# Side-chain changes in a minibinder against a Flavobacteriales histidine phosphatase family protein

The target was a histidine phosphatase family protein from Flavobacteriales.

Target sequence: MKEITFLRHSKSSWDFDVSDINRPLNEFGIEKIKKIADSSFDILVSSQIIFTSPAIRAHQTSRILCNTLSINFDRIKVCKDLYTFSKDDVFNFIKAIDNDYSKVVLVGHNPAYTEISNYFSENKILNLPTARWFSLRFDTNHWSNIFDLKPLSYINNLKSGT

Starting binder sequence: MIDYDELVEDLKEYKVELQSVKRNNSEKKFKKVKKKLMKKYSKGMDELIAEGLTDEQIEVLNKLFTEVFIEL

A model of the two together, with the target as the first chain:
């Protein structure tokens, strides 16, 4: 059984003269991820590892969620290959995940994550919003096999409804 | 040419500078100095990324960045 969650980083700032990888979250983005942290509790608590893009906005999102939910930061691992906007690049990363991991979170970027949702689901979405996630479960023991499988489940926190 | 250890030390020095500016100056001045130092950091970080950093080195730098520029 393999479970994988795709979390888009929270809202970032455009206020600083820095390169894209160094753009931090803005104040709204920090508050947004704190407000919705409860909907992410089960996915994050059960995860064995949280892989994050090195972009500061993604790493900050990971740390704020873990801090808010009292999850040890040792679960967070920065991975250069997750700084990408390409679905195919993310798929290549997934193929290389150690098969001893069965439950993982990937924190990263659109449009890659929107396109991945639409690759695995008949219910297409236009956009995975900032700070939101979807999670897939597959009947396999190998990450390299998921791309040819229909997921057993698709769950998400896209709907903010009570 | 800057190396990883030098950029780590720069961030530690920026923290001390920003703490002093925060204690002794207006919020407007503090924000201005922060923007200037973030720009200097970004240039150094971009050079190191281009030369090659390990995932672990990036993790340390991002953690320090957040402590210095966001949480201070």

Every structure and outcome here was predicted by computation, and none was measured.

## Helices 2 and 3, and a position on helix 1

The first step combined I49L on binder helix 2 with K63N on helix 3, and it ranked better than the start. Leu49 rested against target Ile21 as isoleucine had. Asn63 kept the contact with target Arg63 and added a hydrogen bond. Removing a positive charge beside arginine plausibly helped, but neither mutation was tested alone. This design became the parent, the basis for further mutations.

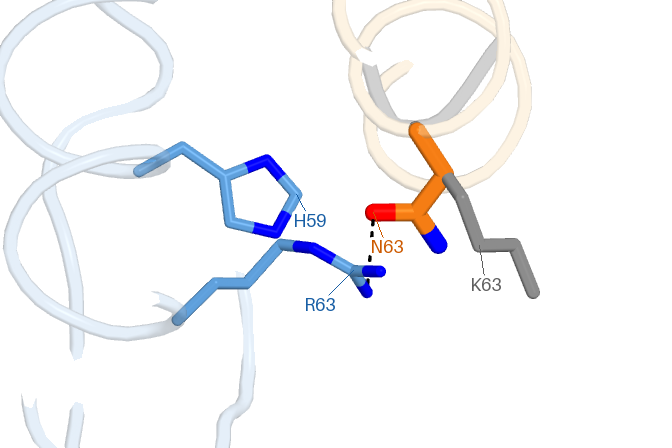
K63N near target His59 and Arg63, with the old side chain gray, the new one orange and target residues blue. In every panel, a dashed line is a polar contact in that particular model; the description keeps to bonds found in a majority of the models.

M45L, on helix 2, was predicted to impair binding. Met45 had only grazed target Asn22, and leucine merely brushed Ile21 and Asn22. Binder Asp46 lost its hydrogen bond to that asparagine, while helix 3 traded some contacts for others. The branched side chain may have shifted how the binder sat.

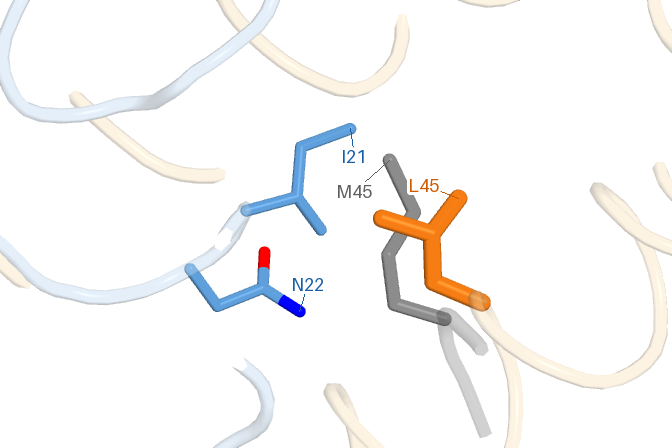
M45L beside target Ile21 and Asn22.

Y4F, on helix 1, left the ranking about level. Neither ring made steady contact with the target, so the hydroxyl presumably mattered little to the interface. The parent kept Tyr4.

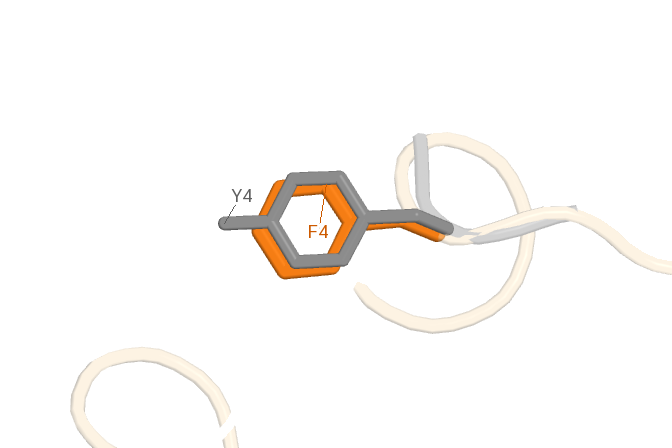
Y4F, with no target residue near enough to be drawn.

## Helix 2 along target Phe16 to Asn22

K35Y was predicted to be tolerated, without benefit. Binder Lys35 lay against target Phe16, and tyrosine reached both Phe16 and Asp17. Lysine's hydrocarbon stem may already have supplied enough packing, and it stayed.

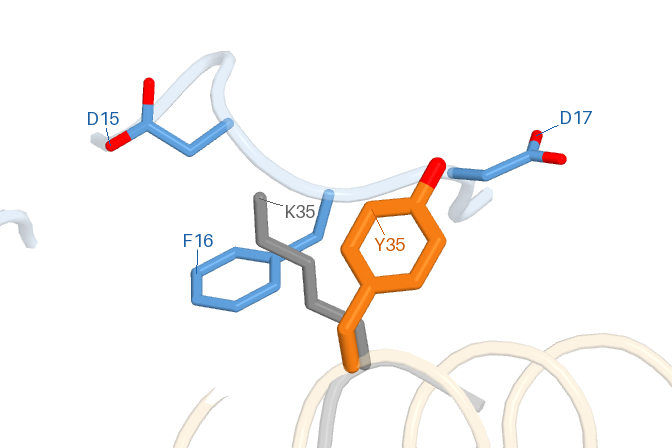
K35Y beside target Asp15, Phe16 and Asp17.

With S42T, the modelled interface deteriorated sharply. Binder Ser42 had hydrogen-bonded to target Asn22 and to both the backbone and side chain of Ser19. Threonine still packed against target Val18 and Asn22 but made none of those bonds. Since both residues carry a hydroxyl, the extra methyl probably kept it from lining up with its partners.

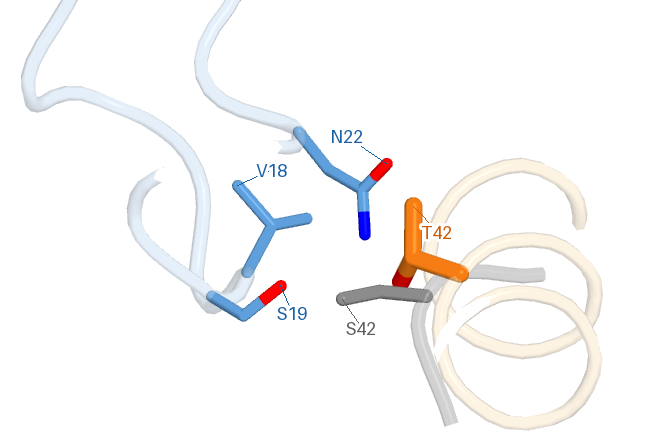
S42T among target Val18, Ser19 and Asn22.

M45S was predicted to improve binding and gave the new parent. Where methionine had skimmed target Asn22, serine formed a hydrogen bond with it. Binder Asp46 gave up its own bond to that residue, and Glu59 and Phe65 lost some packing. A short polar side chain apparently suited the target's amide well enough to outweigh those losses.

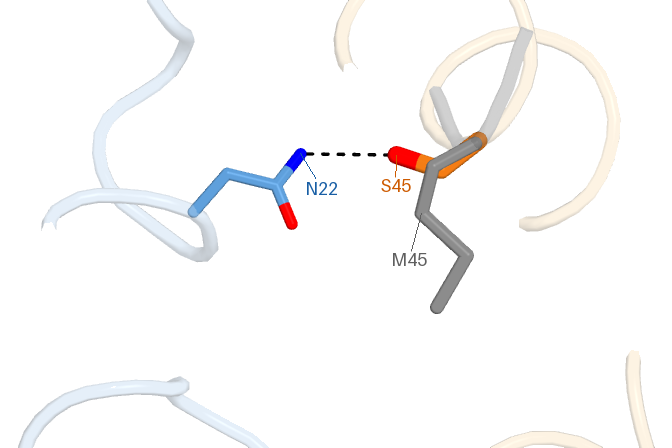
M45S next to target Asn22.

## Helix 3 at target Val78 to Lys80, and helix 2 at Asp17 to Asn22

D55W, on helix 3, ranked far worse. Binder Asp55 had sat against target Val78, Cys79 and Lys80, hydrogen-bonding to the Lys80 backbone. The variant could not be placed reliably on the target, so there were no new contacts to interpret. Too much bulk was a plausible but unconfirmed cause.

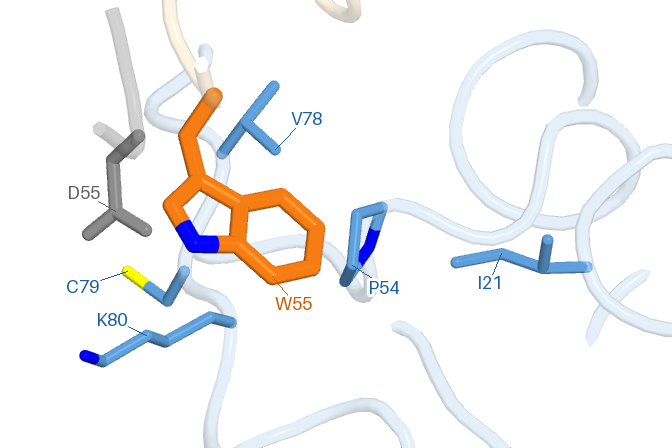
D55W with target Ile21, Pro54, Val78, Cys79 and Lys80.

D55A ranked about the same as the parent. Alanine touched only target Val78 and lacked the backbone hydrogen bond, while other contacts rearranged. This suggested that aspartate's interactions were dispensable and that tryptophan's problem was more likely its size. The parent retained Asp55.

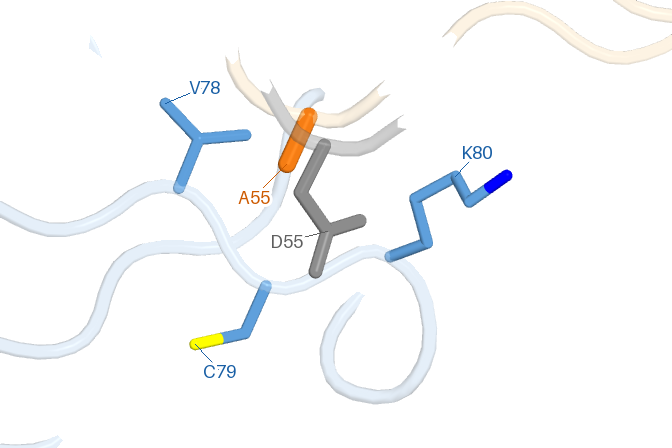
D55A beside target Val78, Cys79 and Lys80.

Together, K39T and S42A on helix 2 were predicted to be severely damaging. Thr39 replaced lysine's salt bridge to target Asp17 with a hydrogen bond to that residue's backbone. Ala42 kept its packing but could not make serine's bonds to target Ser19 and Asn22. The latter loss echoed S42T, although either mutation could have contributed.

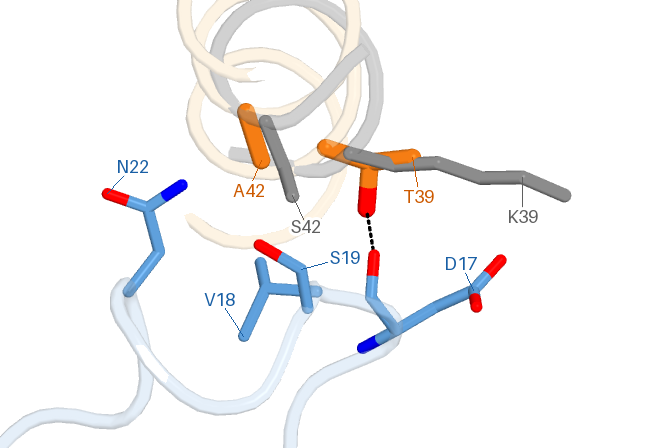
S42A and K39T facing target Asp17, Val18, Ser19 and Asn22.

## The target helix around Gln60 and the loop at Phe16

T66F, on helix 3, was expected to give a much stronger binder. In the parent, Thr66 scarcely reached target Gln60, whereas phenylalanine lay across Ile56, His59, Gln60 and Arg63. The ring probably covered nonpolar surface that threonine was too short to reach, including the carbon portions of polar side chains. Binder Glu71 also gained a salt bridge to target Arg63. This variant became the parent.

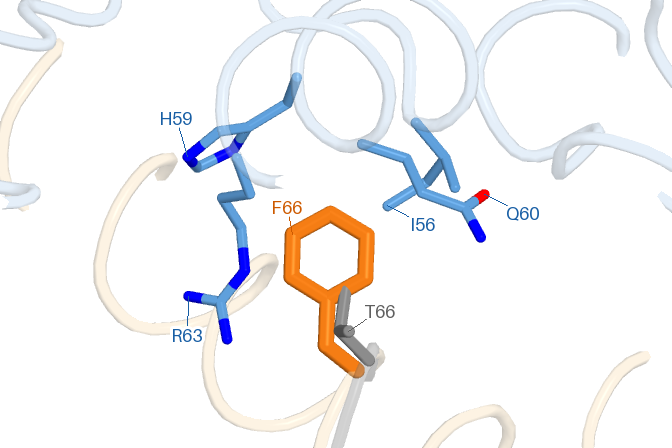
T66F against target Ile56, His59, Gln60 and Arg63.

On helix 2, K35H made no appreciable difference to predicted binding and was not kept. Histidine leaned on target Phe16 just as lysine and tyrosine had, suggesting a permissive position.

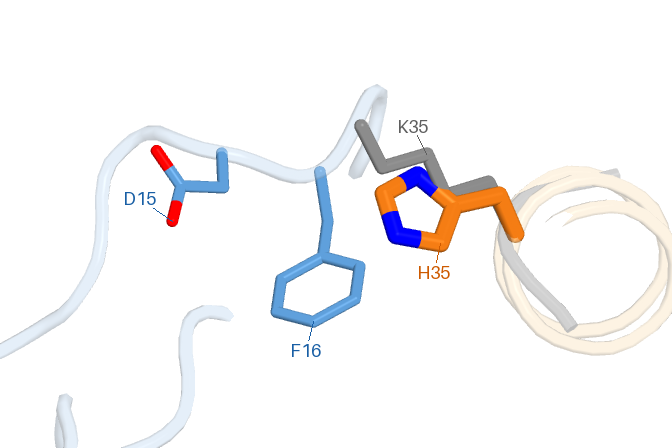
K35H near target Asp15 and Phe16.

N63S, on helix 3, was predicted to be neutral. Binder Asn63 had hydrogen-bonded to target Arg63, while the shorter serine made only glancing contact. That bond therefore seemed to add little in this parent, which kept Asn63.

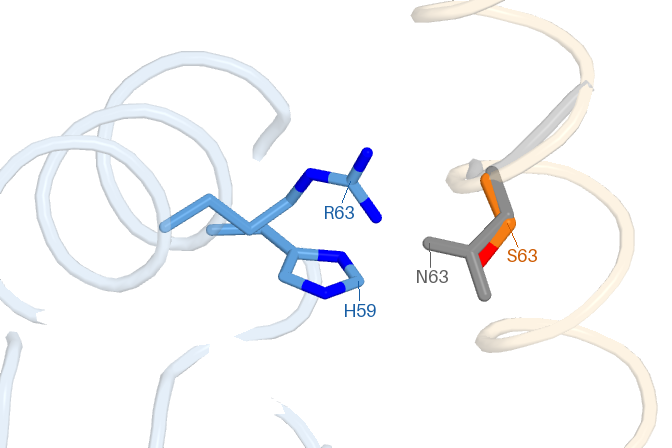
N63S near target His59 and Arg63.

## Binder positions around target Asn22 and Ile56

The helix 2 pair G44A and S45K ranked worse. Position 44 had no steady target contact before or after. Lys45 hydrogen-bonded to target Asn22 as serine had, and binder Asp46 regained its bond there, so the contacts did not explain the decline. Restraining a long, flexible lysine may have been costly, but its effect could not be separated from alanine's.

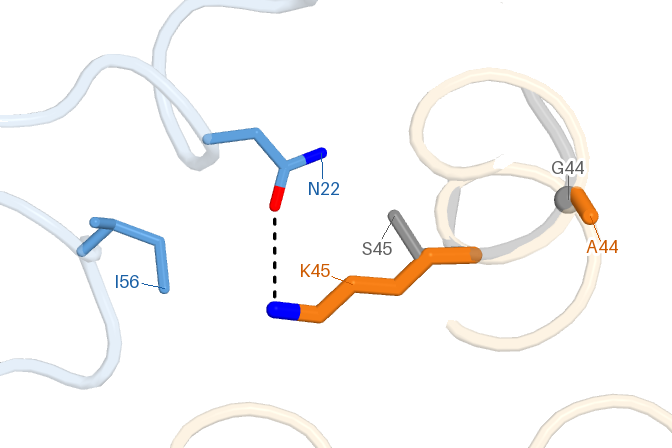
S45K and G44A with target Asn22 and Ile56.

F66Y, on helix 3, was predicted to impair binding greatly. Tyrosine kept phenylalanine's contacts with target Gln60 and Arg63 but lost those with Ile56 and His59. Its hydroxyl, which takes up room and is costly to bury without a partner, may have displaced the ring.

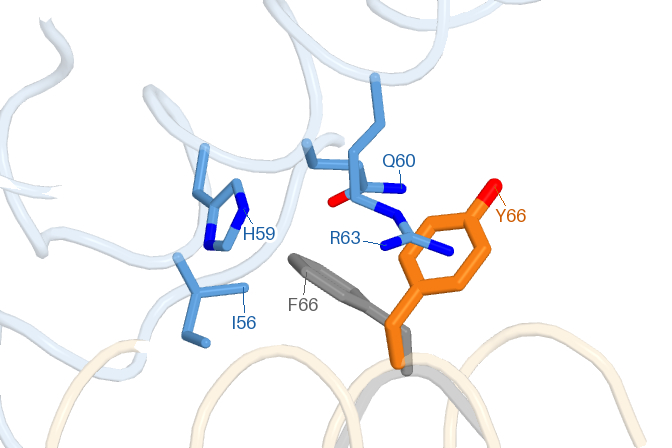
F66Y against target Ile56, His59, Gln60 and Arg63.

## Around the target charges Asp17 and Arg63

When K39D and D46H were combined on helix 2, the modelled interface deteriorated markedly. Lysine's salt bridge with target Asp17 gave way to two negative charges close together. His46 hardly met target Ser19, to which aspartate had hydrogen-bonded. Repulsion was a likely contributor, though the step did not isolate it.

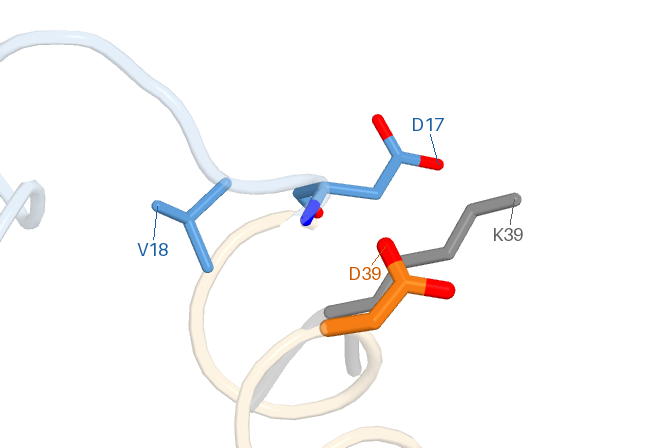
K39D beside target Asp17 and Val18.

K39I with Y41R, also on helix 2, was expected to make a much weaker binder. In the parent, Lys39 paired with target Asp17, and Tyr41 lightly brushed target Asn22. No dependable bound arrangement emerged for the variant, leaving the cause uncertain, although isoleucine could not have kept the salt bridge.

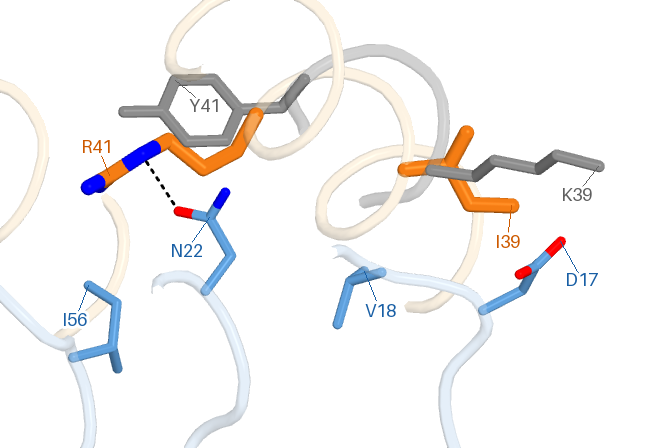
K39I and Y41R with target Asp17, Val18, Asn22 and Ile56.

E71D, on helix 3, ranked level with the parent and was not adopted. Both acids formed a salt bridge with target Arg63, so the exact side-chain length seemed unimportant.

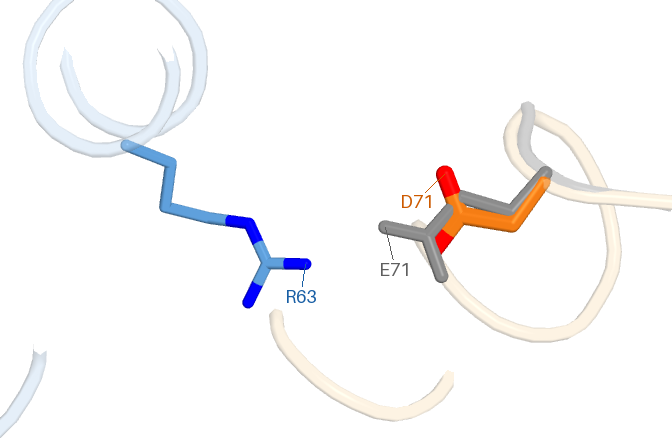
E71D next to target Arg63.

## The whole interface

The best design carried M45S, I49L, K63N and T66F. It ranked far better than the start, and its interface was predicted with confidence.

Final binder sequence: MIDYDELVEDLKEYKVELQSVKRNNSEKKFKKVKKKLMKKYSKGSDELLAEGLTDEQIEVLNNLFFEVFIEL

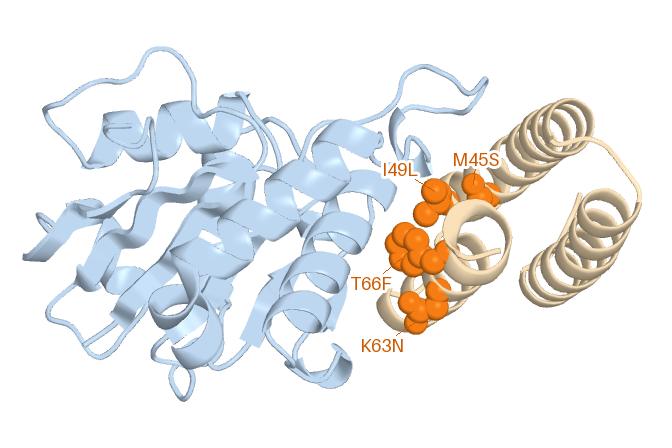
The final complex, with the target pale blue, the binder pale orange and side chains that differ from the start as orange spheres.

On binder helix 2, the predictions favored small hydroxyl side chains: Ser42 bonding to target Ser19 and Asn22, and Ser45 to the same asparagine. They also favored keeping Lys39 opposite target Asp17, although every replacement there came with a second mutation. Leu49 covered target Ile21, but its advantage over isoleucine was never isolated.

On helix 3, they favored a nonpolar aromatic ring, Phe66, spanning target Ile56, His59, Gln60 and Arg63. Near that arginine, either asparagine or serine served at binder position 63, and either acid at 71. Binder Ile58, Asn62 and Phe65 also lined the interface but were never varied. Position 35 accepted lysine, tyrosine or histidine, and 55 accepted aspartate or alanine.

The predictions argued against threonine at binder position 42, leucine and possibly other large residues at 45, tryptophan at 55, tyrosine at 66, and probably a negative charge facing target Asp17.